# Interface mutations in a minibinder against a Eubacteriales toxin

The target is a toxin from Eubacteriales, or possibly one domain of it, with this sequence: MINKYLEKIKKHITDKGFDFAGGREKNARFMREHGFNIDDITDILLDLNKEHYLDGPQKDHNKKLEGDVWKFKYDLELDTDLNILIYIKVRYNPPNELVCISFHEDEMYI

The binder is an 87-residue minibinder that starts as: MIEEIRKLLLEISDEAAEVLYANKGKLNSKSQKELADPGGARKIIKEAKTKEELEKIAFPFYLYHPYLSEENREKLEKIYELLEKLN

Modelled complex:
């Protein structure tokens, strides 16, 4: 079930790219802290699978926004004994819209 | 500090716009499309008035930092130092 939606999301990324909510300070700060770039975000999104799944589909609280919200946690190994847990939230409105809303370390769930 | 941030953004904008244009299949947003044109990017930078507006310009440029020259990466780091000092 989730795997079918992930494959659609990944195909959308590959074919059309995605939008990123970079105006959110937490996202921008996280990216700068680790020196992450657009290719790093893309690689992580394409590596998502059902074991990263947290929640969704859910409707956005802003009812003007269409599509479903999906949430994931991704365990990124930076070094042999150093991992960070990345909280990822996307809104997927096929066929035209995929937005990465959250991409930052989730201190509350560590 | 807003005018210093604007000056630095203008100095990097031509290279950044070309990089965004060359990579338009990765970040698919209205902001990238508008910034992926040197004339359009300069206009948007000149019209920005607030910290929030300047941050919305700087972040797409930052996402592509490995594609920028070393000189312009250093300017981008300075831009973020200045942004953090604004309220």
């Amino acid at each position: 079930m989730i795997n079918k939606y992930l494959e659609k999301i990944k195909k959308h990324i590959t074919d059309k790219g995605f939008d990123f909510a970079g105006g959110r300070e937490k996202n921008a700060r996280f990216m700068r802290e680790h020196g992450f770039n657009i290719d790093d975000i893309t690689d992580i999104l394409l590596d998502l699978n059902k074991e990263h799944y947290l929640d969704g589909p859910q409707k956005d609280h802003n009812k003007k926004l269409e599509g479903d919200v999906w949430k994931f946690k991704y365990d990124l190994e930076l070094d042999t004994d150093l991992n960070i847990l990345i909280y990822i939230k996307v809104r997927y409105n096929p066929p035209n819209e995929l937005v990465c809303i959250s991409f930052h370390e989730d201190e509350m769930y560590i | 500090m807003i005018e210093e941030i604007r000056k630095l953004l203008l100095e990097i904008s031509d290279e950044a716009a070309e990089v965004l244009y060359a990579n338009k299949g990765k970040l698919n947003s209205k902001s990238q499309k508008e910034l992926a044109d040197p004339g359009g990017a300069r206009k948007i930078i000149k019209e920005a008035k607030t910290k929030e507006e300047l941050e919305k310009i700087a972040f797409p440029f930052y996402l592509y930092h490995p594609y920028l020259s070393e000189e312009n990466r250093e300017k981008l780091e300075k831009i973020y130092e200045l942004l953090e000092k604004l309220n």

The site on the target comprises a glycine-rich loop from Gly17 to Gly23, a second loop from Gly35 to Asn37, and nearby helical residues including Lys16, Met31, Arg32, Ile38 and Asp39. The starting binder meets it with helix 1, the following loop, and helices 3 and 4. All structures and binding effects described here are computed predictions, not measurements.

Mutations always refer to the binder. Each variant is made from, and compared with, the baseline, meaning the best design so far.

(1) With p.Phe59Trp and p.Tyr64Phe, both in helix 3, the modelled interface improves. Binder Phe59 lies against target Phe20, Gly22, Ala28 and Met31, whereas tryptophan covers target Phe20, Gly22 and Gly23. Its broad ring may suit the exposed backbone of the glycines. Binder residue 64 loses its hydroxyl but stays against target Ile38. Elsewhere, binder Leu63 gains contact with target Asn37, and binder Leu27 leaves target Phe20. Neither mutation can be credited alone, and both enter the baseline.

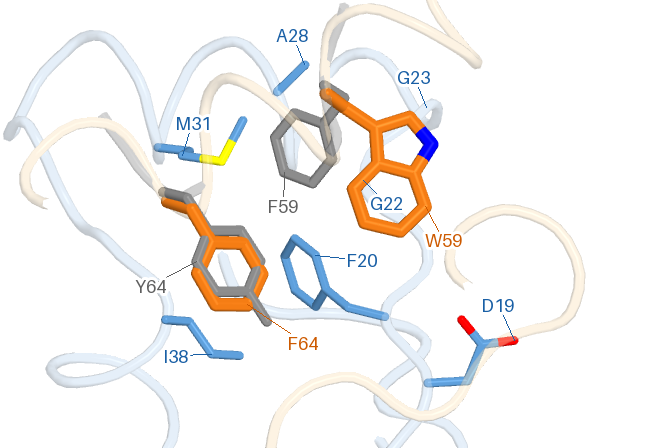
Mutations p.Phe59Trp and p.Tyr64Phe near target Phe20, Gly22, Gly23 and Ile38, with old side chains gray, new ones orange and target residues blue. Throughout, dashed lines are the polar contacts of just the one model drawn; the discussion ignores those that don't recur across predictions.

(2) The pair p.Trp59Phe and p.Tyr80Leu ranks far lower. No reliable pose is predicted. In the baseline, binder Trp59 covers the glycine-rich loop and binder Tyr80, in helix 4, rests against target Arg32. Leucine lacks the flat face that an aromatic ring offers arginine, which may matter, although the smaller ring at position 59 could also contribute.

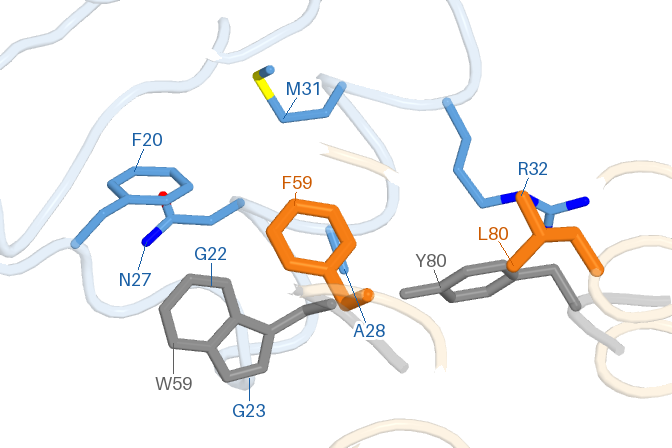
Mutations p.Trp59Phe and p.Tyr80Leu with target Phe20, Gly22, Met31 and Arg32.

(3) Combining p.Asn28His with p.Tyr80Val puts the design far behind in the prediction. Asn28, in the binder's loop, normally hydrogen-bonds to the backbone of target Lys16 and meets target Phe18 through both backbone pairing and packing. Histidine may fit this spot poorly, and valine may be too short to reach target Arg32, but the model cannot place the variant with confidence.

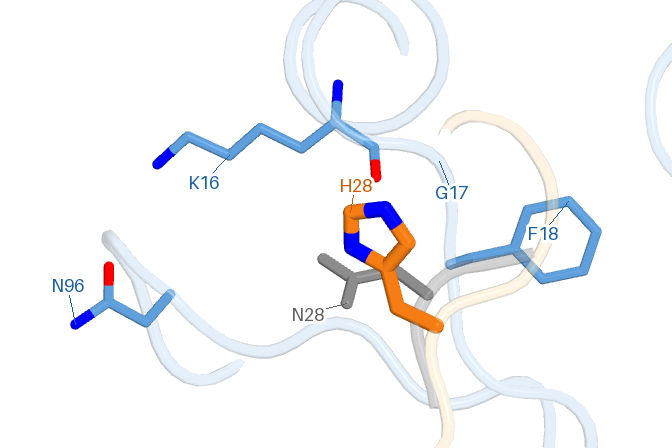
Mutation p.Asn28His beside target Lys16, Gly17 and Phe18.

(4) On its own, p.Leu27Gln makes the modelled interface deteriorate sharply. The binder's loop leucine rests on target Asp19, while glutamine only grazes target residues 17 to 20 and Ile38. Binder Trp59 picks up target Ala28 and Met31, but binder Asn28 stops packing against target Phe18, and binder His65 loses its hydrogen bond to the backbone of target Gly35. Leucine's nonpolar shape probably helps seat the loop and, through it, more distant contacts.

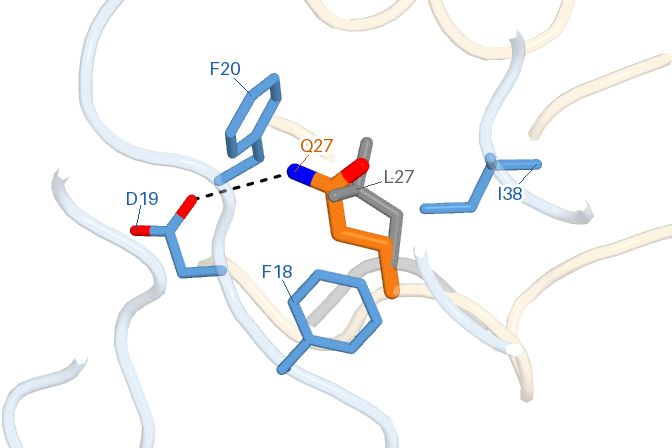
Mutation p.Leu27Gln with target Phe18, Asp19, Phe20 and Ile38.

(5) The variant carrying p.Leu27Ile and p.His65Glu ranks much lower. It has no dependable pose. Isoleucine branches closer to the backbone than leucine, possibly disturbing the fit against target Asp19. Glutamate in helix 3 cannot ordinarily donate a side-chain hydrogen bond, so it may fail to replace histidine at target Gly35.

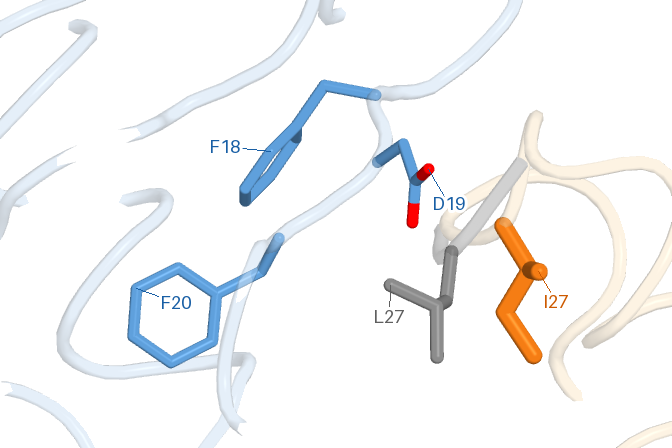
Mutation p.Leu27Ile near target Phe18, Asp19 and Phe20.

(6) Together, p.Phe64Tyr and p.Tyr67Phe come out far behind in the prediction. The binder's placement becomes uncertain. The first mutation restores the starting residue beside target Ile38, and the second removes the hydroxyl with which helix 3 can hydrogen-bond to target Asp39. Losing that bond is a plausible cause, though it is not tested separately.

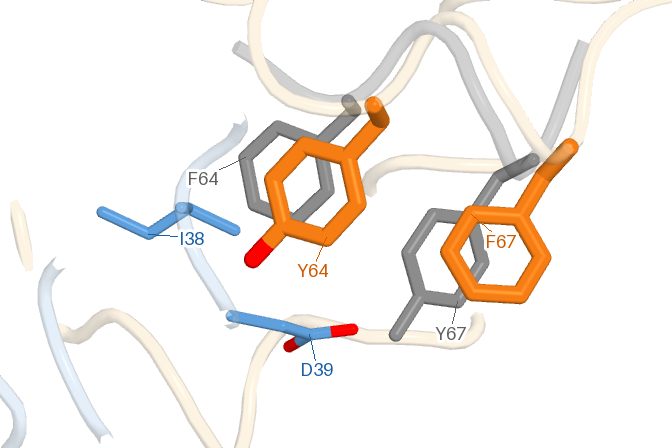
Mutations p.Phe64Tyr and p.Tyr67Phe beside target Ile38 and Asp39.

(7) With p.Asn28Asp and p.Trp59Tyr, the design ranks far below the baseline. No trustworthy complex emerges. Aspartate keeps asparagine's shape but exchanges its hydrogen-bond donor for a negative charge, probably a poor match for the backbone of target Lys16. Tyrosine offers target Phe20 and the nearby glycines less ring surface than tryptophan does.

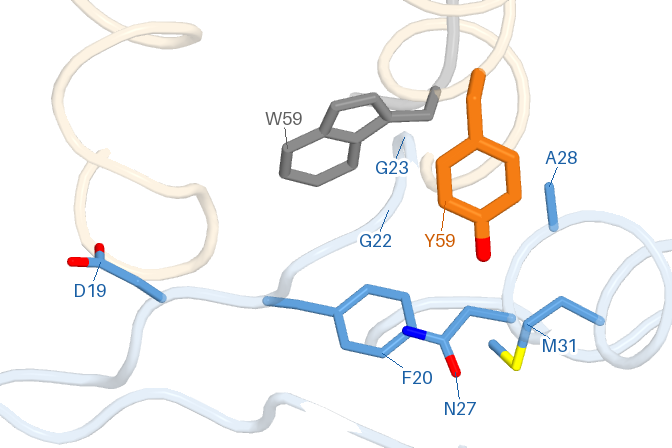
Mutation p.Trp59Tyr with target Phe20, Gly22 and Gly23.

(8) Introducing p.Leu27Ala and p.Tyr62Met leaves the variant far behind in the prediction. Its pose is unresolved. Alanine removes most of the side chain that meets target Asp19, and flexible methionine replaces a helix 3 ring lying against target Met31 and Arg32. Lost packing at either place could be responsible.

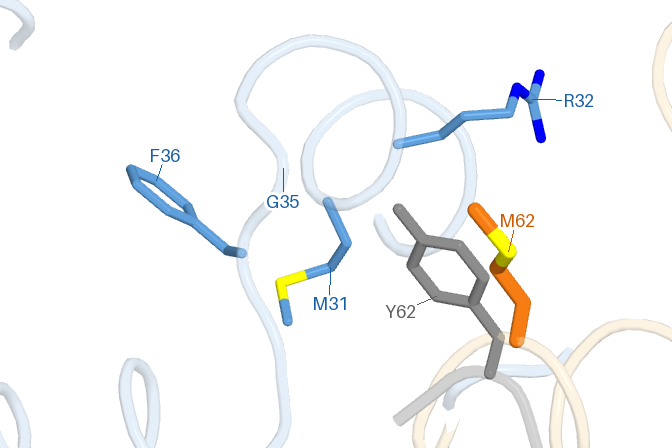
Mutation p.Tyr62Met near target Met31, Arg32, Gly35 and Phe36.

(9) The modelled interface deteriorates greatly with p.Tyr62Ile alone. Where tyrosine spans target Met31 and Arg32, isoleucine makes no consistent contact, and the bond from binder His65 to target Gly35 also disappears. Hydrophobicity thus seems insufficient here without the reach or flat shape of the ring.

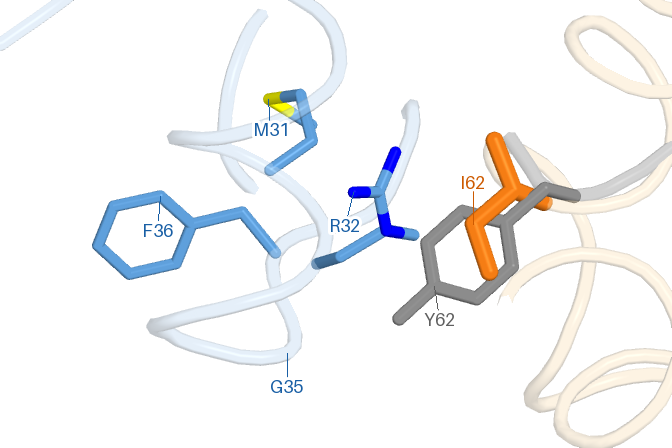
Mutation p.Tyr62Ile with target Met31, Arg32 and Gly35.

(10) Mutations p.Leu27Phe and p.His65Asn give a much lower rank. Binder Phe27 gives up leucine's contact with target Asp19 and merely brushes target Phe18. Binder Asn65 loses the bond to target Gly35 and finds no stable partner. Binder Lys26 and Leu63 also stop packing against target Ile38 and Asn37, respectively. Phenylalanine may be too bulky for the loop, and asparagine too short to stand in for histidine.

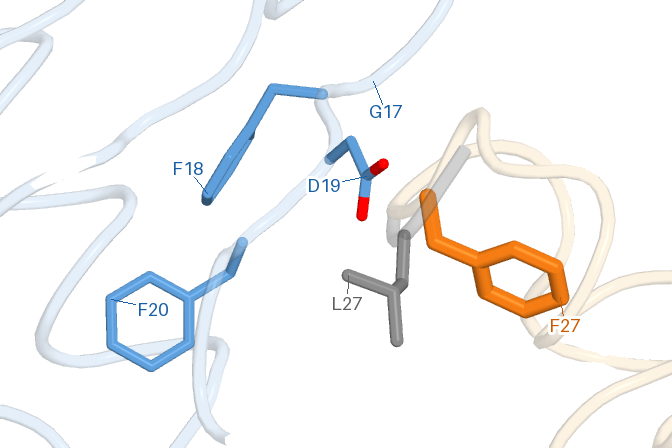
Mutation p.Leu27Phe beside target Gly17, Phe18, Asp19 and Phe20.

(11) The single mutation p.Lys26Glu, in helix 1, comes out far behind in the prediction. The lysine forms a salt bridge with target Asp39, touches target Ile38 and pairs its backbone with that of target Phe18. The variant cannot be positioned reliably. Charge reversal is a likely reason, since glutamate would turn attraction to the aspartate into repulsion.

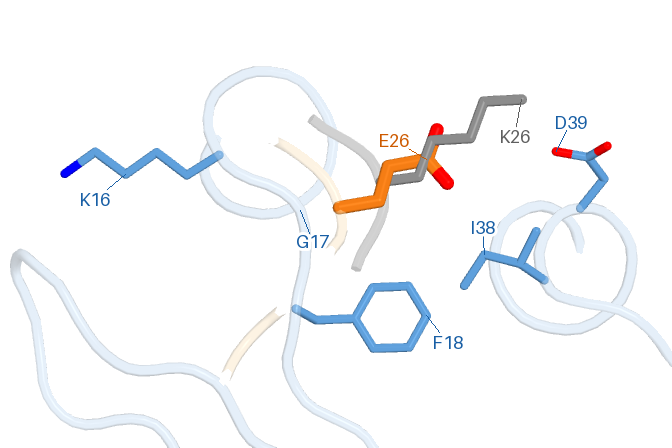
Mutation p.Lys26Glu, overlaid on the baseline pose, with target Phe18, Ile38 and Asp39.

(12) A design with p.Trp59Arg and p.Tyr67His ranks far lower. The model settles on no clear arrangement. Arginine puts a flexible, charged group where tryptophan covers target Phe20, Gly22 and Gly23, while histidine may not reach target Asp39 as tyrosine does. The two effects cannot be separated.

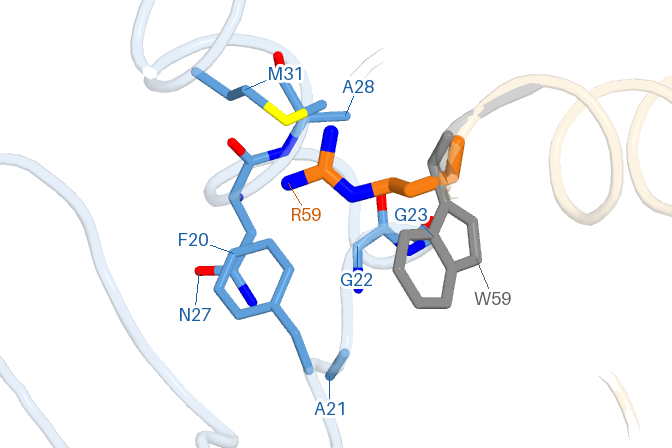
Mutation p.Trp59Arg, overlaid on the baseline pose, near target Phe20, Gly22 and Gly23.

(13) The prediction places p.Asn28Tyr with p.Trp59Ser far behind the baseline. The bound geometry is uncertain. Tyrosine may crowd the backbone around target Lys16 and Phe18, where the compact asparagine fits, and serine would leave much of the glycine-rich loop uncovered.

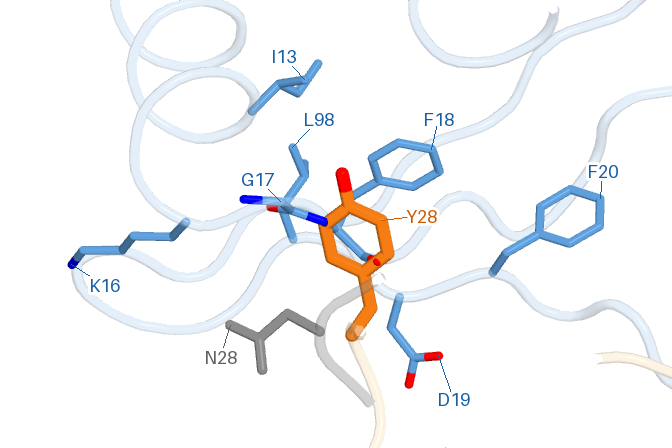
Mutation p.Asn28Tyr, superimposed on the baseline pose, with target Lys16, Gly17 and Phe18.

(14) With p.Tyr80His, the modelled interface deteriorates substantially. Histidine still lies against target Arg32, but the binder shifts. Binder Lys26 loses its backbone bond to target Phe18, binder Tyr62 leaves target Met31, and binder Leu63 leaves target Asn37. The larger tyrosine may help set the orientation of the whole binder, so keeping the local contact is not enough.

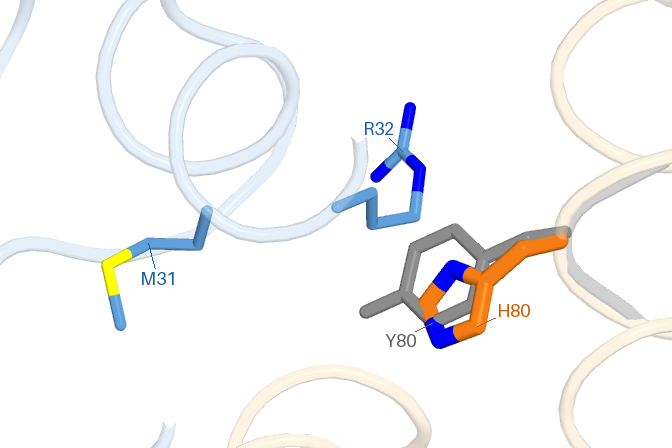
Mutation p.Tyr80His beside target Met31 and Arg32.

(15) Pairing p.Asn28His with p.Glu84Asp lowers the rank greatly. No convincing pose results. In the baseline, binder Glu84 in helix 4 forms a salt bridge with target Arg32, and aspartate keeps the charge with less reach. Histidine may disturb the bond to target Lys16. It also appears in variant 3, but neither variant isolates its effect.

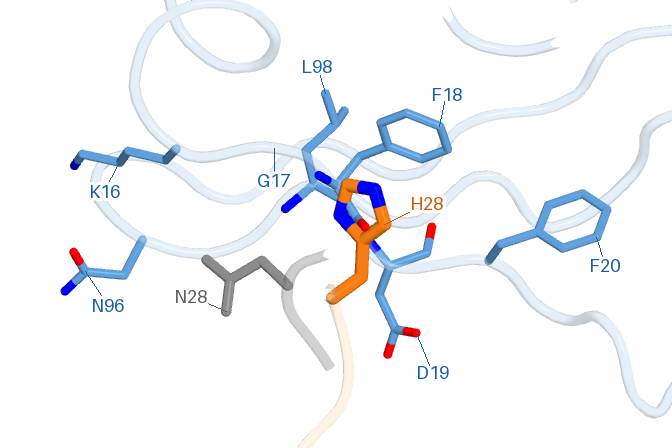
Mutation p.Asn28His, overlaid on the baseline pose, near target Lys16, Gly17 and Phe18.

(16) The adjacent mutations p.Leu27Ile and p.Asn28Asp fall far behind in the prediction. Both preserve side-chain size, yet the complex is no longer modelled with confidence. This suggests that branching near target Asp19, charge and hydrogen bonding near target Lys16, or both matter to the binder's loop.

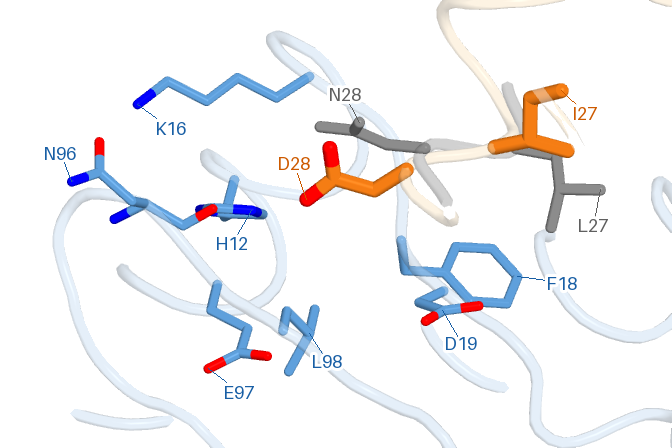
Mutations p.Asn28Asp and p.Leu27Ile with target Lys16, Phe18 and Asp19.

(17) The combination of p.Phe64Tyr and p.Tyr67Gly ranks much lower. It lacks a well-defined pose. A hydroxyl returns beside target Ile38, while glycine removes the side chain that bonds to target Asp39 and may loosen helix 3. As in variant 6, binder Tyr67 is implicated, but the shared mutation at position 64 prevents a firm assignment.

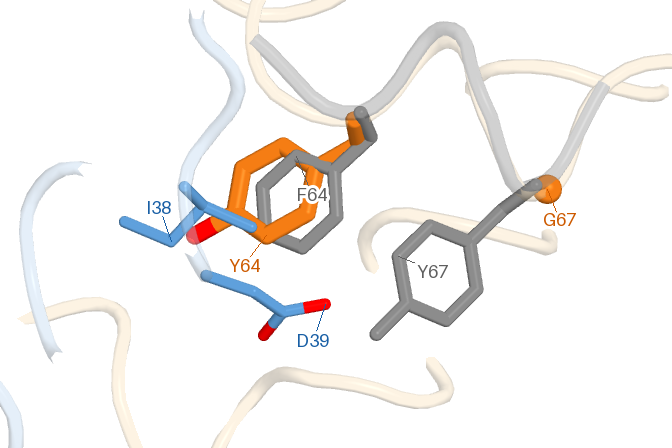
Mutations p.Phe64Tyr and p.Tyr67Gly, superimposed on the baseline pose, with target Ile38 and Asp39.

(18) The mutation p.Glu70Pro, in helix 4, comes out ahead in the prediction and joins the baseline. Neither residue makes a lasting contact with the target, and binder Lys26 and Asn28 lose their packing against target Ile38 and Phe18, respectively. The contacts therefore do not explain the gain. One possibility is that proline stiffens the beginning of the helix.

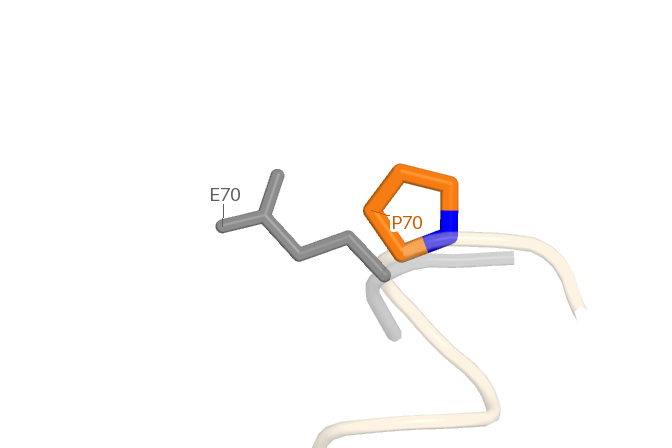
Mutation p.Glu70Pro, with no target residue near enough to be drawn.

Variant 18 is the best design overall and ranks far higher than the start. It carries p.Phe59Trp, p.Tyr64Phe and p.Glu70Pro, giving this sequence: MIEEIRKLLLEISDEAAEVLYANKGKLNSKSQKELADPGGARKIIKEAKTKEELEKIAWPFYLFHPYLSPENREKLEKIYELLEKLN

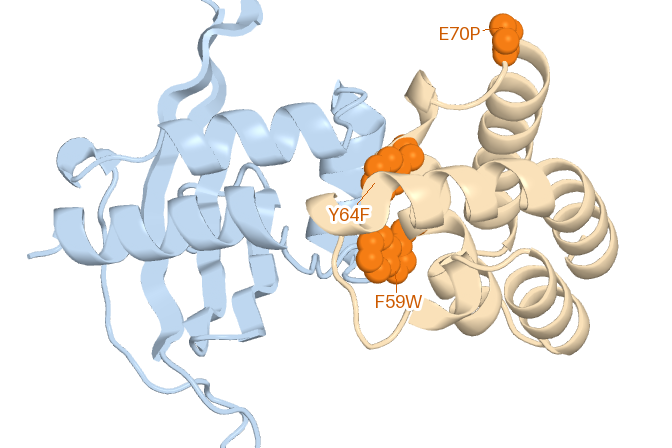
The final complex, with the target pale blue, the binder pale orange and side chains that differ from the start as orange spheres.

For this target, the predictions favor a binder that follows the backbone of the glycine-rich loop. Binder Gly25, Lys26 and Asn28 hydrogen-bond to the backbone of target residues 16 to 18, while binder Leu27 and Ser29 meet target Asp19. Leucine is preferred at binder position 27, a small neutral amide at 28, and a positive charge at 26, facing target Asp39.

In helix 3, the predictions favor aromatic side chains: binder Trp59 over target Phe20 and the glycines, binder Tyr62 across target Met31 and Arg32, and binder Phe64 alongside Leu63 at target Ile38. Binder His65 and Tyr67 add hydrogen bonds to target Gly35 and Asp39. In helix 4, binder Tyr80 and the acidic Glu77 and Glu84 engage target Arg32, and proline is favored at binder position 70, outside the interface.

Single mutations argue most directly against an acid at binder position 26, glutamine at 27, isoleucine at 62 and histidine at 80. Paired mutations suggest, less certainly, that replacing binder Asn28, Trp59, His65, Tyr67 or Glu84 is also best avoided, even with a chemically similar residue.